User: What surface does this minibinder cover on its target, an FAD/FMN-containing dehydrogenase from Campylobacterales?

Target sequence: MKKYLLAALVLSVTLFADIKVGDAFPKITLQDQFGKAHMLSRQDRLILMAFEKDVSIGLSDYLKNKGNTFLSQYHARFISDISSMPSFITSMFALPKMRKYPFPLLLIRDDSGKIFDRREGKITVYTLKNFKVSSVKFLTVKDLDAIFRRP

Starting binder: ERERERERERRREEIEAELMRIFFEKLREYARRKGRPFPFPSPEEPPPPFLPILDDDDDDLMDAFFDFLMDAAERLQ

This is the structural model for those sequences.
Amino acid sequence: MKKYLLAALVLSVTLFADIKVGDAFPKITLQDQFGKAHMLSRQDRLILMAFEKDVSIGLSDYLKNKGNTFLSQYHARFISDISSMPSFITSMFALPKMRKYPFPLLLIRDDSGKIFDRREGKITVYTLKNFKVSSVKFLTVKDLDAIFRRP
Amino acid sequence: ERERERERERRREEIEAELMRIFFEKLREYARRKGRPFPFPSPEEPPPPFLPILDDDDDDLMDAFFDFLMDAAERLQ
């Protein structure tokens, strides 16, 4: 009995850490690279998340060639989790580089990003309907044209 | 729990300090090799957030320092 209680507790903690299909996406407000606050809303349809420097830079390079209204046209948000980056590197290198991009890049700087799923080298893409997760995909930059419809 | 959090924070601060020392030593080498001034007020003070030598138009140099420091940070973990 007691050993099964410990196993159940560990499982419960793990299940609370993940966002799954069918879950409501968390209501979060994040600052962009200029310190401006952005709140996610029910109109958001795509959340593109990067958890690694090279993934974030690759996604940024893809987006900079699409124009400054591309994300809003697709009701999409770009979130980069930089919580593992040393503060010195963030202030001296990452933020100045991000400020050169023509789109808002929303930043997770604390440990609140650990509830989101991820795969090494991949962009996590949540598709939302009425702020509920309808799909989770792990994509590379090569896959992005397929998820952004062409006129 | 709180003691573990304090120990993780001390370790993070130590890594940040060592990373800063590594960066400034590398930047000092670069500045000397290029004949550029090294405008730090003293070795004990943190540098300003925007260093003139790093604000040059050479994006390749900035990216190289960025990569170098990320690699150094990983090794310090």

Model: It covers a hydrophobic patch formed by the target's Met85, Pro86, Phe88, Ile89, Met92 and Phe93, bordered by Lys53, Lys97 and Lys100. Two binder helices lay nonpolar side chains on the patch, and aspartates on the second pair with the lysines. All structures and outcomes here come from a structure prediction model and its interface score, without experimental confirmation.

User: What do the binder swaps E16R, F65L, L69Y and A73S do together?

Model: The variant ranks far worse, with no reliable placement on the target. In the starting binder, first-helix Glu16 hydrogen-bonds to the backbone of target Ser87 and Phe88, while second-helix Phe65, Leu69 and Ala73 cover the patch. Arginine cannot accept those bonds and tyrosine may crowd the interface, but the effects cannot be separated.

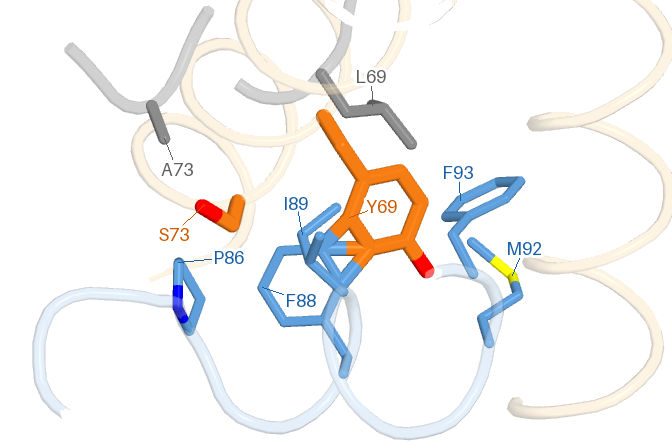
L69Y and A73S near target Pro86, Ile89 and Phe93, with old side chains gray, new ones orange and target residues blue. The close-ups each come from a single predicted structure, whose polar contacts are dashed; only those that persist from model to model count as bonds in the text.

User: What about F24L, F66I, D67S and L69V?

Model: Predicted affinity is much lower, and the pose is uncertain. Binder Phe66 normally nestles among target Lys53, Met85, Ile89, Phe93, Ala94 and Lys97. Shrinking it and its neighbour Leu69 plausibly leaves gaps, while serine cannot keep Asp67's salt bridge to target Lys53. Binder Phe24 has no consistent target contact to lose.

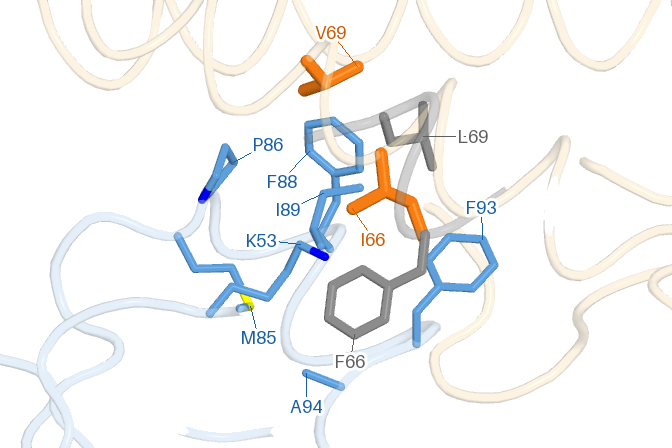
F66I and L69V beside target Met85, Ile89 and Phe93.

User: And F23V, P49H, F66R and L69I?

Model: This set comes out far behind, without a dependable pose. It removes binder Phe23's ring from target Phe88 and Phe93 and puts a charge in binder Phe66's largely nonpolar site. Either could be costly, whereas the binder's loop residue Pro49 only grazes target Met92.

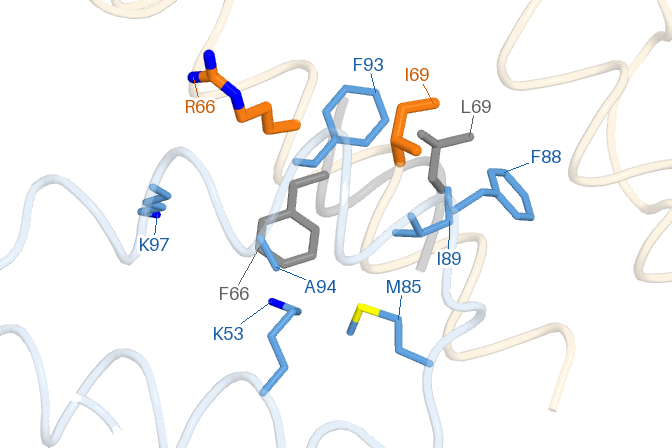
F66R and L69I near target Lys53, Ile89, Phe93 and Lys97.

User: How do D59Q, D63S, F65Y and M70K fare?

Model: The modelled interface deteriorates sharply, leaving no trustworthy arrangement. Binder Asp59 and Asp63 ordinarily pair with target Lys100 and Lys97. Neutralizing both, while replacing binder Met70 with lysine beside target Lys53, probably spoils the charge match.

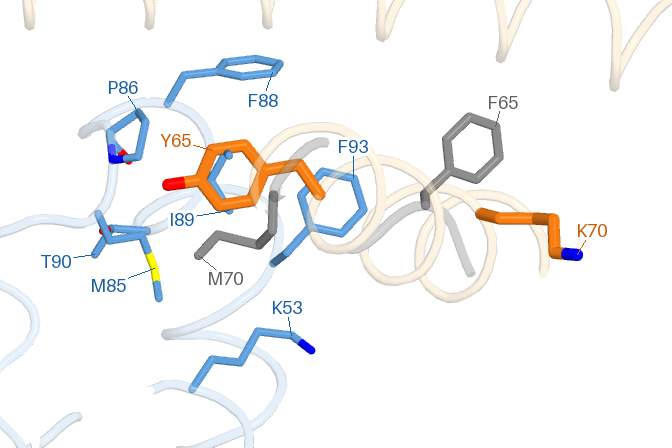
M70K and F65Y, overlaid on the earlier pose, near target Lys53, Met85 and Phe93.

User: What does D63E do alone?

Model: It is inferior by the score. Glutamate keeps the salt bridge to target Lys97 and also rests against that lysine, so the contacts do not explain the drop. The starting design remains the incumbent.

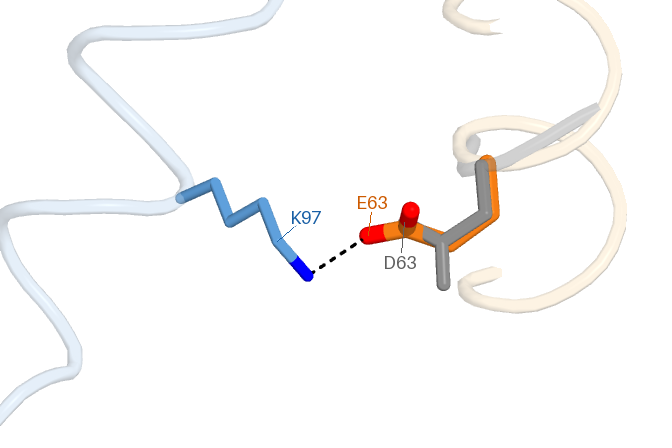
D63E beside target Lys97.

User: And E16D?

Model: Predicted affinity is higher, making this the incumbent. Aspartate keeps the hydrogen bonds to the backbone of target Ser87 and Phe88. Its packing shifts from target Pro86 and Ser87 to Ser87 and Phe88, and binder Ile15 now meets Pro86. The shorter acid may let the first helix settle closer.

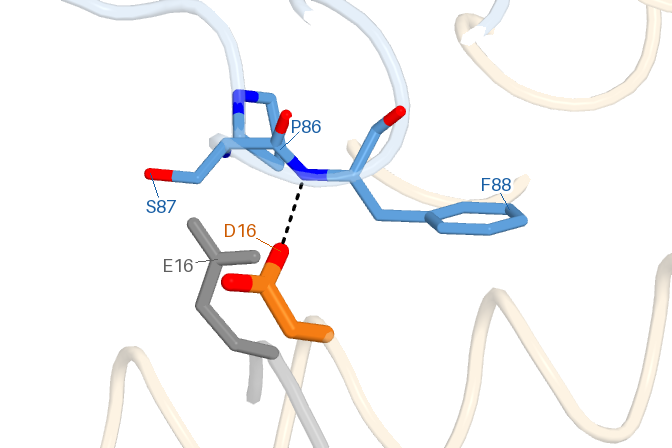
E16D beside target Pro86, Ser87 and Phe88.

User: What happens on adding F38A, L51K, M62R and A73H?

Model: The variant ranks better and becomes the incumbent, carrying these swaps along with E16D. Binder Met62 lies against target Phe93, whereas Arg62 hydrogen-bonds to the backbone of target Met92, despite the nearby positive charge of target Lys100. Binder Asp56 gains a backbone hydrogen bond to that lysine, and His73, like alanine before it, touches target Pro86. In the binder's loop, Lys51 gives up leucine's contact with target Met92, and position 38 has no lasting contact either way. No single swap can take the credit.

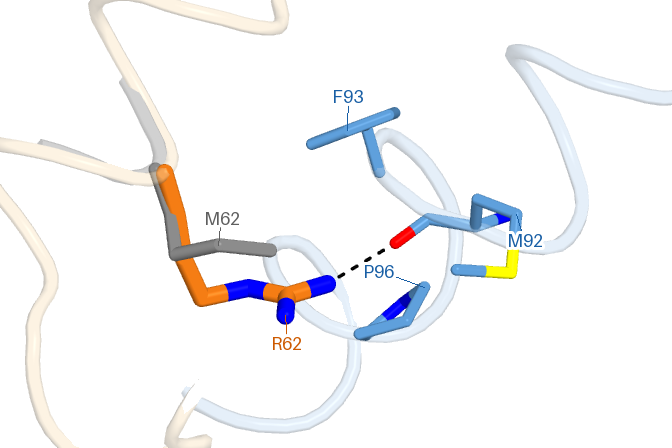
M62R near target Met92, Phe93 and Pro96.

User: How about F23Y, D56E, R62I and F65W?

Model: That combination comes out behind the incumbent. Binder Tyr23, Ile62 and Trp65 all reach target Phe93, and Tyr23 adds contact with target Met92. However, the hydrogen bonds from binder positions 56 and 62 disappear, as do those of the unchanged Asp16. Extra nonpolar contact apparently fails to compensate.

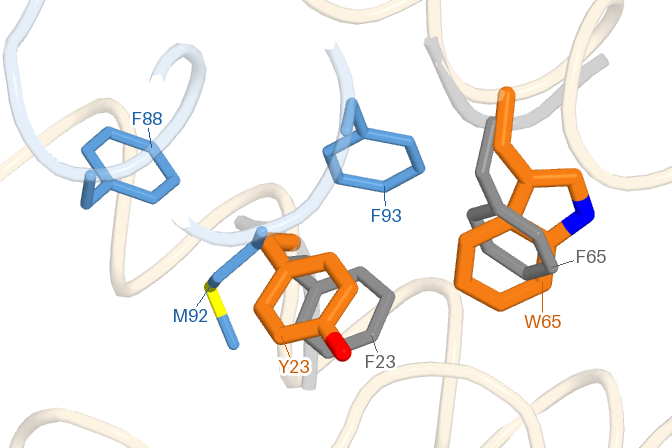
F23Y and F65W beside target Phe88, Met92 and Phe93.

User: What of M20N, I53V, D59E and F66K?

Model: The variant is far inferior by the score and cannot be placed with confidence. Binder Met20, which leans on target Phe88, turns polar, and binder Phe66 becomes a cation near target Lys53 and Lys97. These seem likelier causes than the conservative swaps.

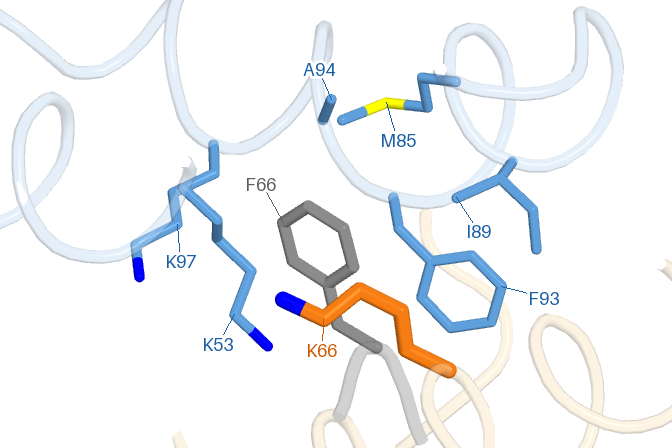
F66K among target Lys53, Ile89, Phe93 and Lys97.

User: And I53A, D59R, R62M and L69F?

Model: Predicted affinity is far lower, with no convincing pose. Binder Arg59 puts a positive charge where an acid pairs with target Lys100, and methionine lacks Arg62's hydrogen-bonding group. Binder Phe69 may also be too bulky against target Ile89 and Phe93.

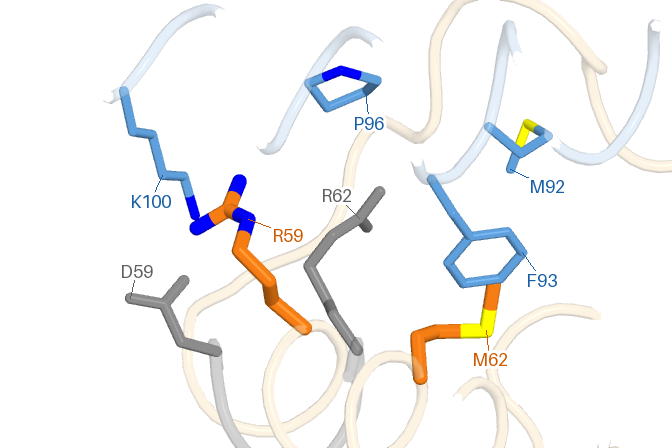
R62M and D59R, overlaid on the earlier pose, near target Met92 and Lys100.

User: What does P47A do?

Model: It ranks about level, so the incumbent stays. Neither proline nor alanine at this binder loop position consistently touches the target, which may explain the indifference.

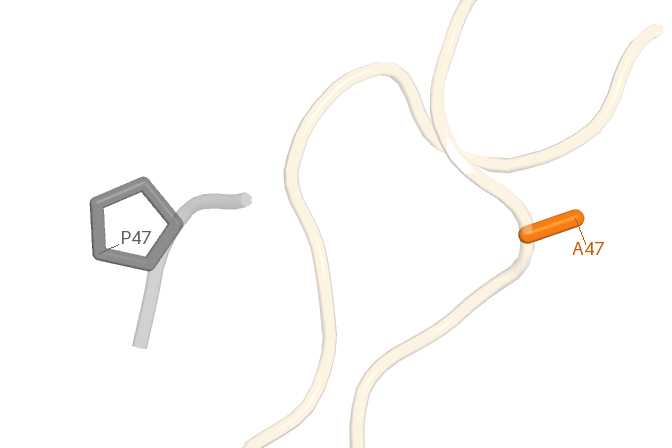
P47A, with the old binder overlaid on the new pose and no target residue close enough to draw.

User: What about F23V by itself?

Model: The modelled interface deteriorates greatly. Binder Phe23 spans target Phe88 and Phe93, but valine reaches only Phe93. Although binder Leu19, Asp59 and Arg62 pick up packing, Asp16 loses its hydrogen bonds to the target backbone. The ring may help hold the first helix where those bonds can form.

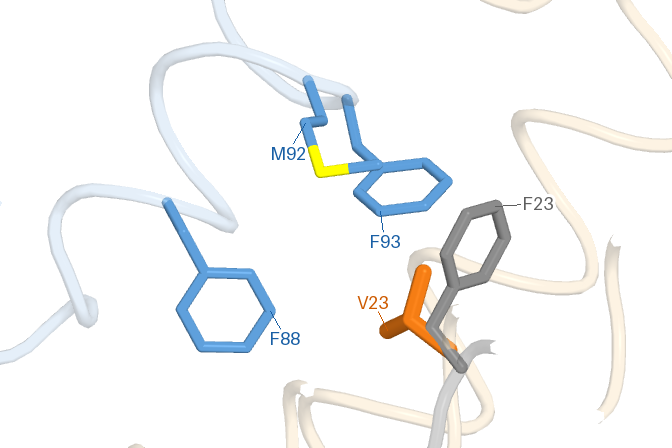
F23V beside target Phe88, Met92 and Phe93.

User: How do L19Y, I53L, L69W and H73D fare?

Model: They come out far behind, and the pose is unresolved. Binder Leu19 and Leu69 both sit against target Ile89, where large rings may not fit. Binder Asp73 also brings a charge to the position facing the target's nonpolar Pro86.

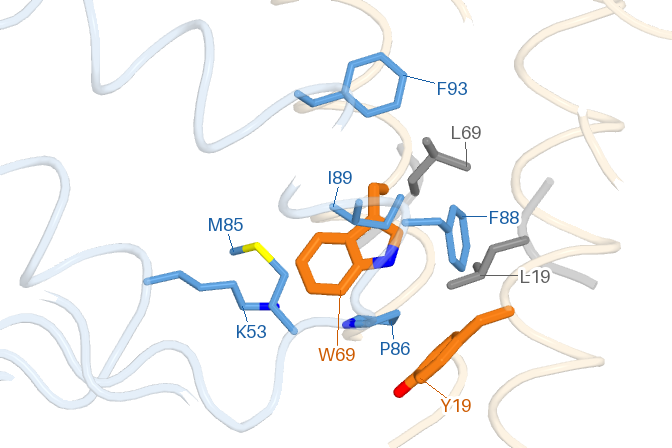
L69W and L19Y around target Pro86, Ile89 and Phe93.

User: And L19N, R62V, L69I and M70Y?

Model: This variant ranks much worse and finds no reliable placement. Binder Leu19, Leu69 and Met70 surround target Ile89, so changing their polarity and shape together plausibly disrupts that fit. Valine also lacks the hydrogen-bond donors of binder Arg62.

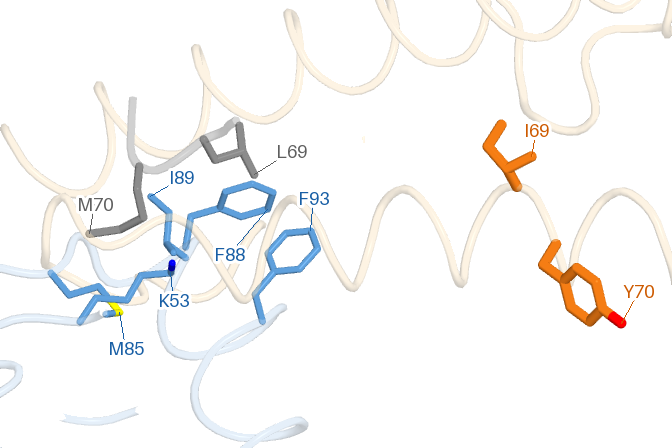
M70Y and L69I, overlaid on the earlier pose, near target Lys53, Met85 and Ile89.

User: What happens with H73E?

Model: Predicted affinity is much lower. Glutamate still touches target Pro86 and binder Leu19 gains contact with target Phe88, but binder Asp16 loses its hydrogen bonds and its packing against target Ser87. Another acid near this part of the target may displace Asp16.

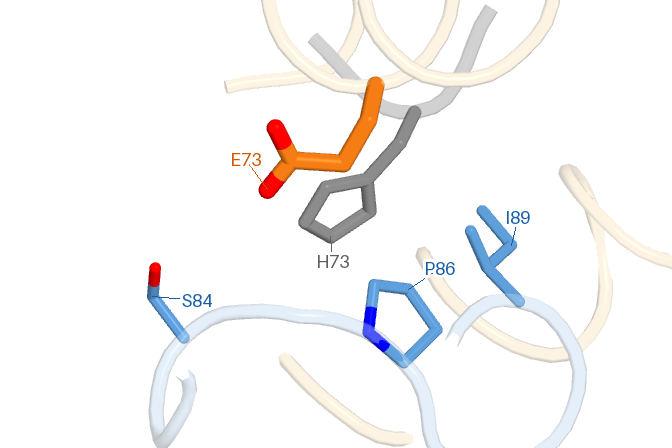
H73E near target Ser84, Pro86 and Ile89.

User: And D59E alone?

Model: The prediction is essentially unchanged, and the incumbent keeps Asp59. Either acid forms the salt bridge to target Lys100, perhaps because lysine's flexibility accommodates both lengths. Binder Arg62 no longer lies close to that lysine, with no evident benefit.

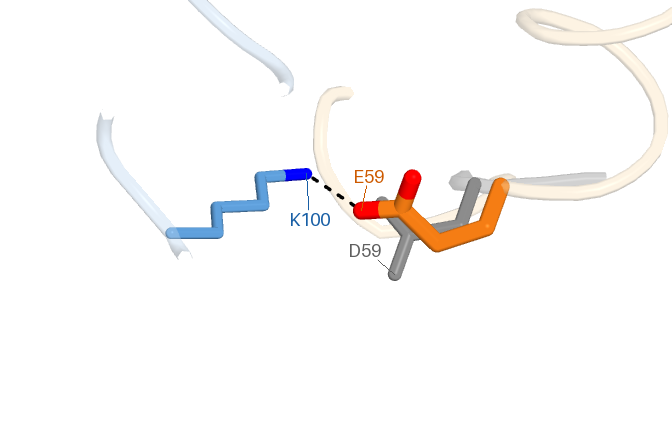
D59E beside target Lys100.

User: What does F23L do?

Model: It ranks worse, though less severely than valine. Leucine touches target Met92 and Phe93 but gives up Phe88. Binder Leu19 and Arg62 gain packing, yet Asp16 again loses its hydrogen bonds. Phenylalanine's shape appears to matter beyond its hydrophobicity.

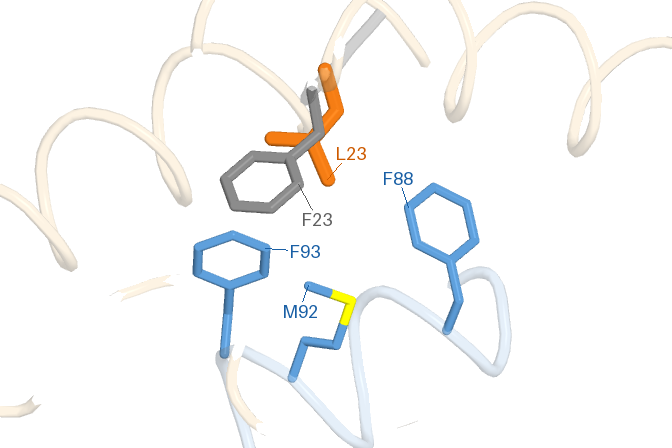
F23L beside target Phe88, Met92 and Phe93.

User: Which design is best overall?

Model: The incumbent carrying E16D, F38A, L51K, M62R and A73H comes out far ahead of the start, with a confidently predicted interface.

Final binder: ERERERERERRREEIDAELMRIFFEKLREYARRKGRPAPFPSPEEPPPPFKPILDDDDDDLRDAFFDFLMDAHERLQ

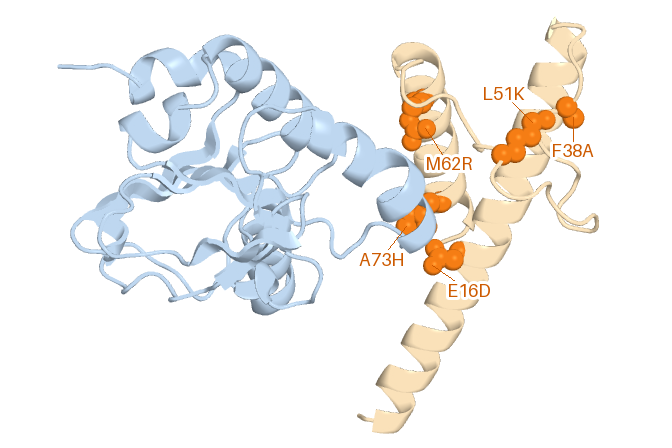
The final complex, with the target pale blue, the binder pale orange and side chains that differ from the start as orange spheres.

User: What does this target want from a binder?

Model: The predictions favor a closely fitted nonpolar core: binder Phe23 across target Phe88 and Phe93, binder Phe66 among target Met85, Ile89 and Phe93, and binder Leu19, Met20, Phe65, Leu69 and Met70 around them. Single swaps support phenylalanine at position 23, while the case for the others rests on contacts and combined swaps.

At one edge, they favor a short acid, binder Asp16, bonding to the backbone of target Ser87 and Phe88, with binder Ile15 and His73 against target Pro86. Along the lysine border, they favor acids at binder positions 59, 63 and 67. Either acid serves at 59, while aspartate is preferred at 63. Hydrogen bonds from binder Asp56 and Arg62 accompany the best design, though their separate worth is unknown.

The predictions argue against shrinking binder Phe23 or placing glutamate at 73, both of which also undo Asp16's hydrogen bonds. Less directly, they disfavor charges in the core, bulky rings at 69, and neutralizing or reversing the acids that face the target's lysines.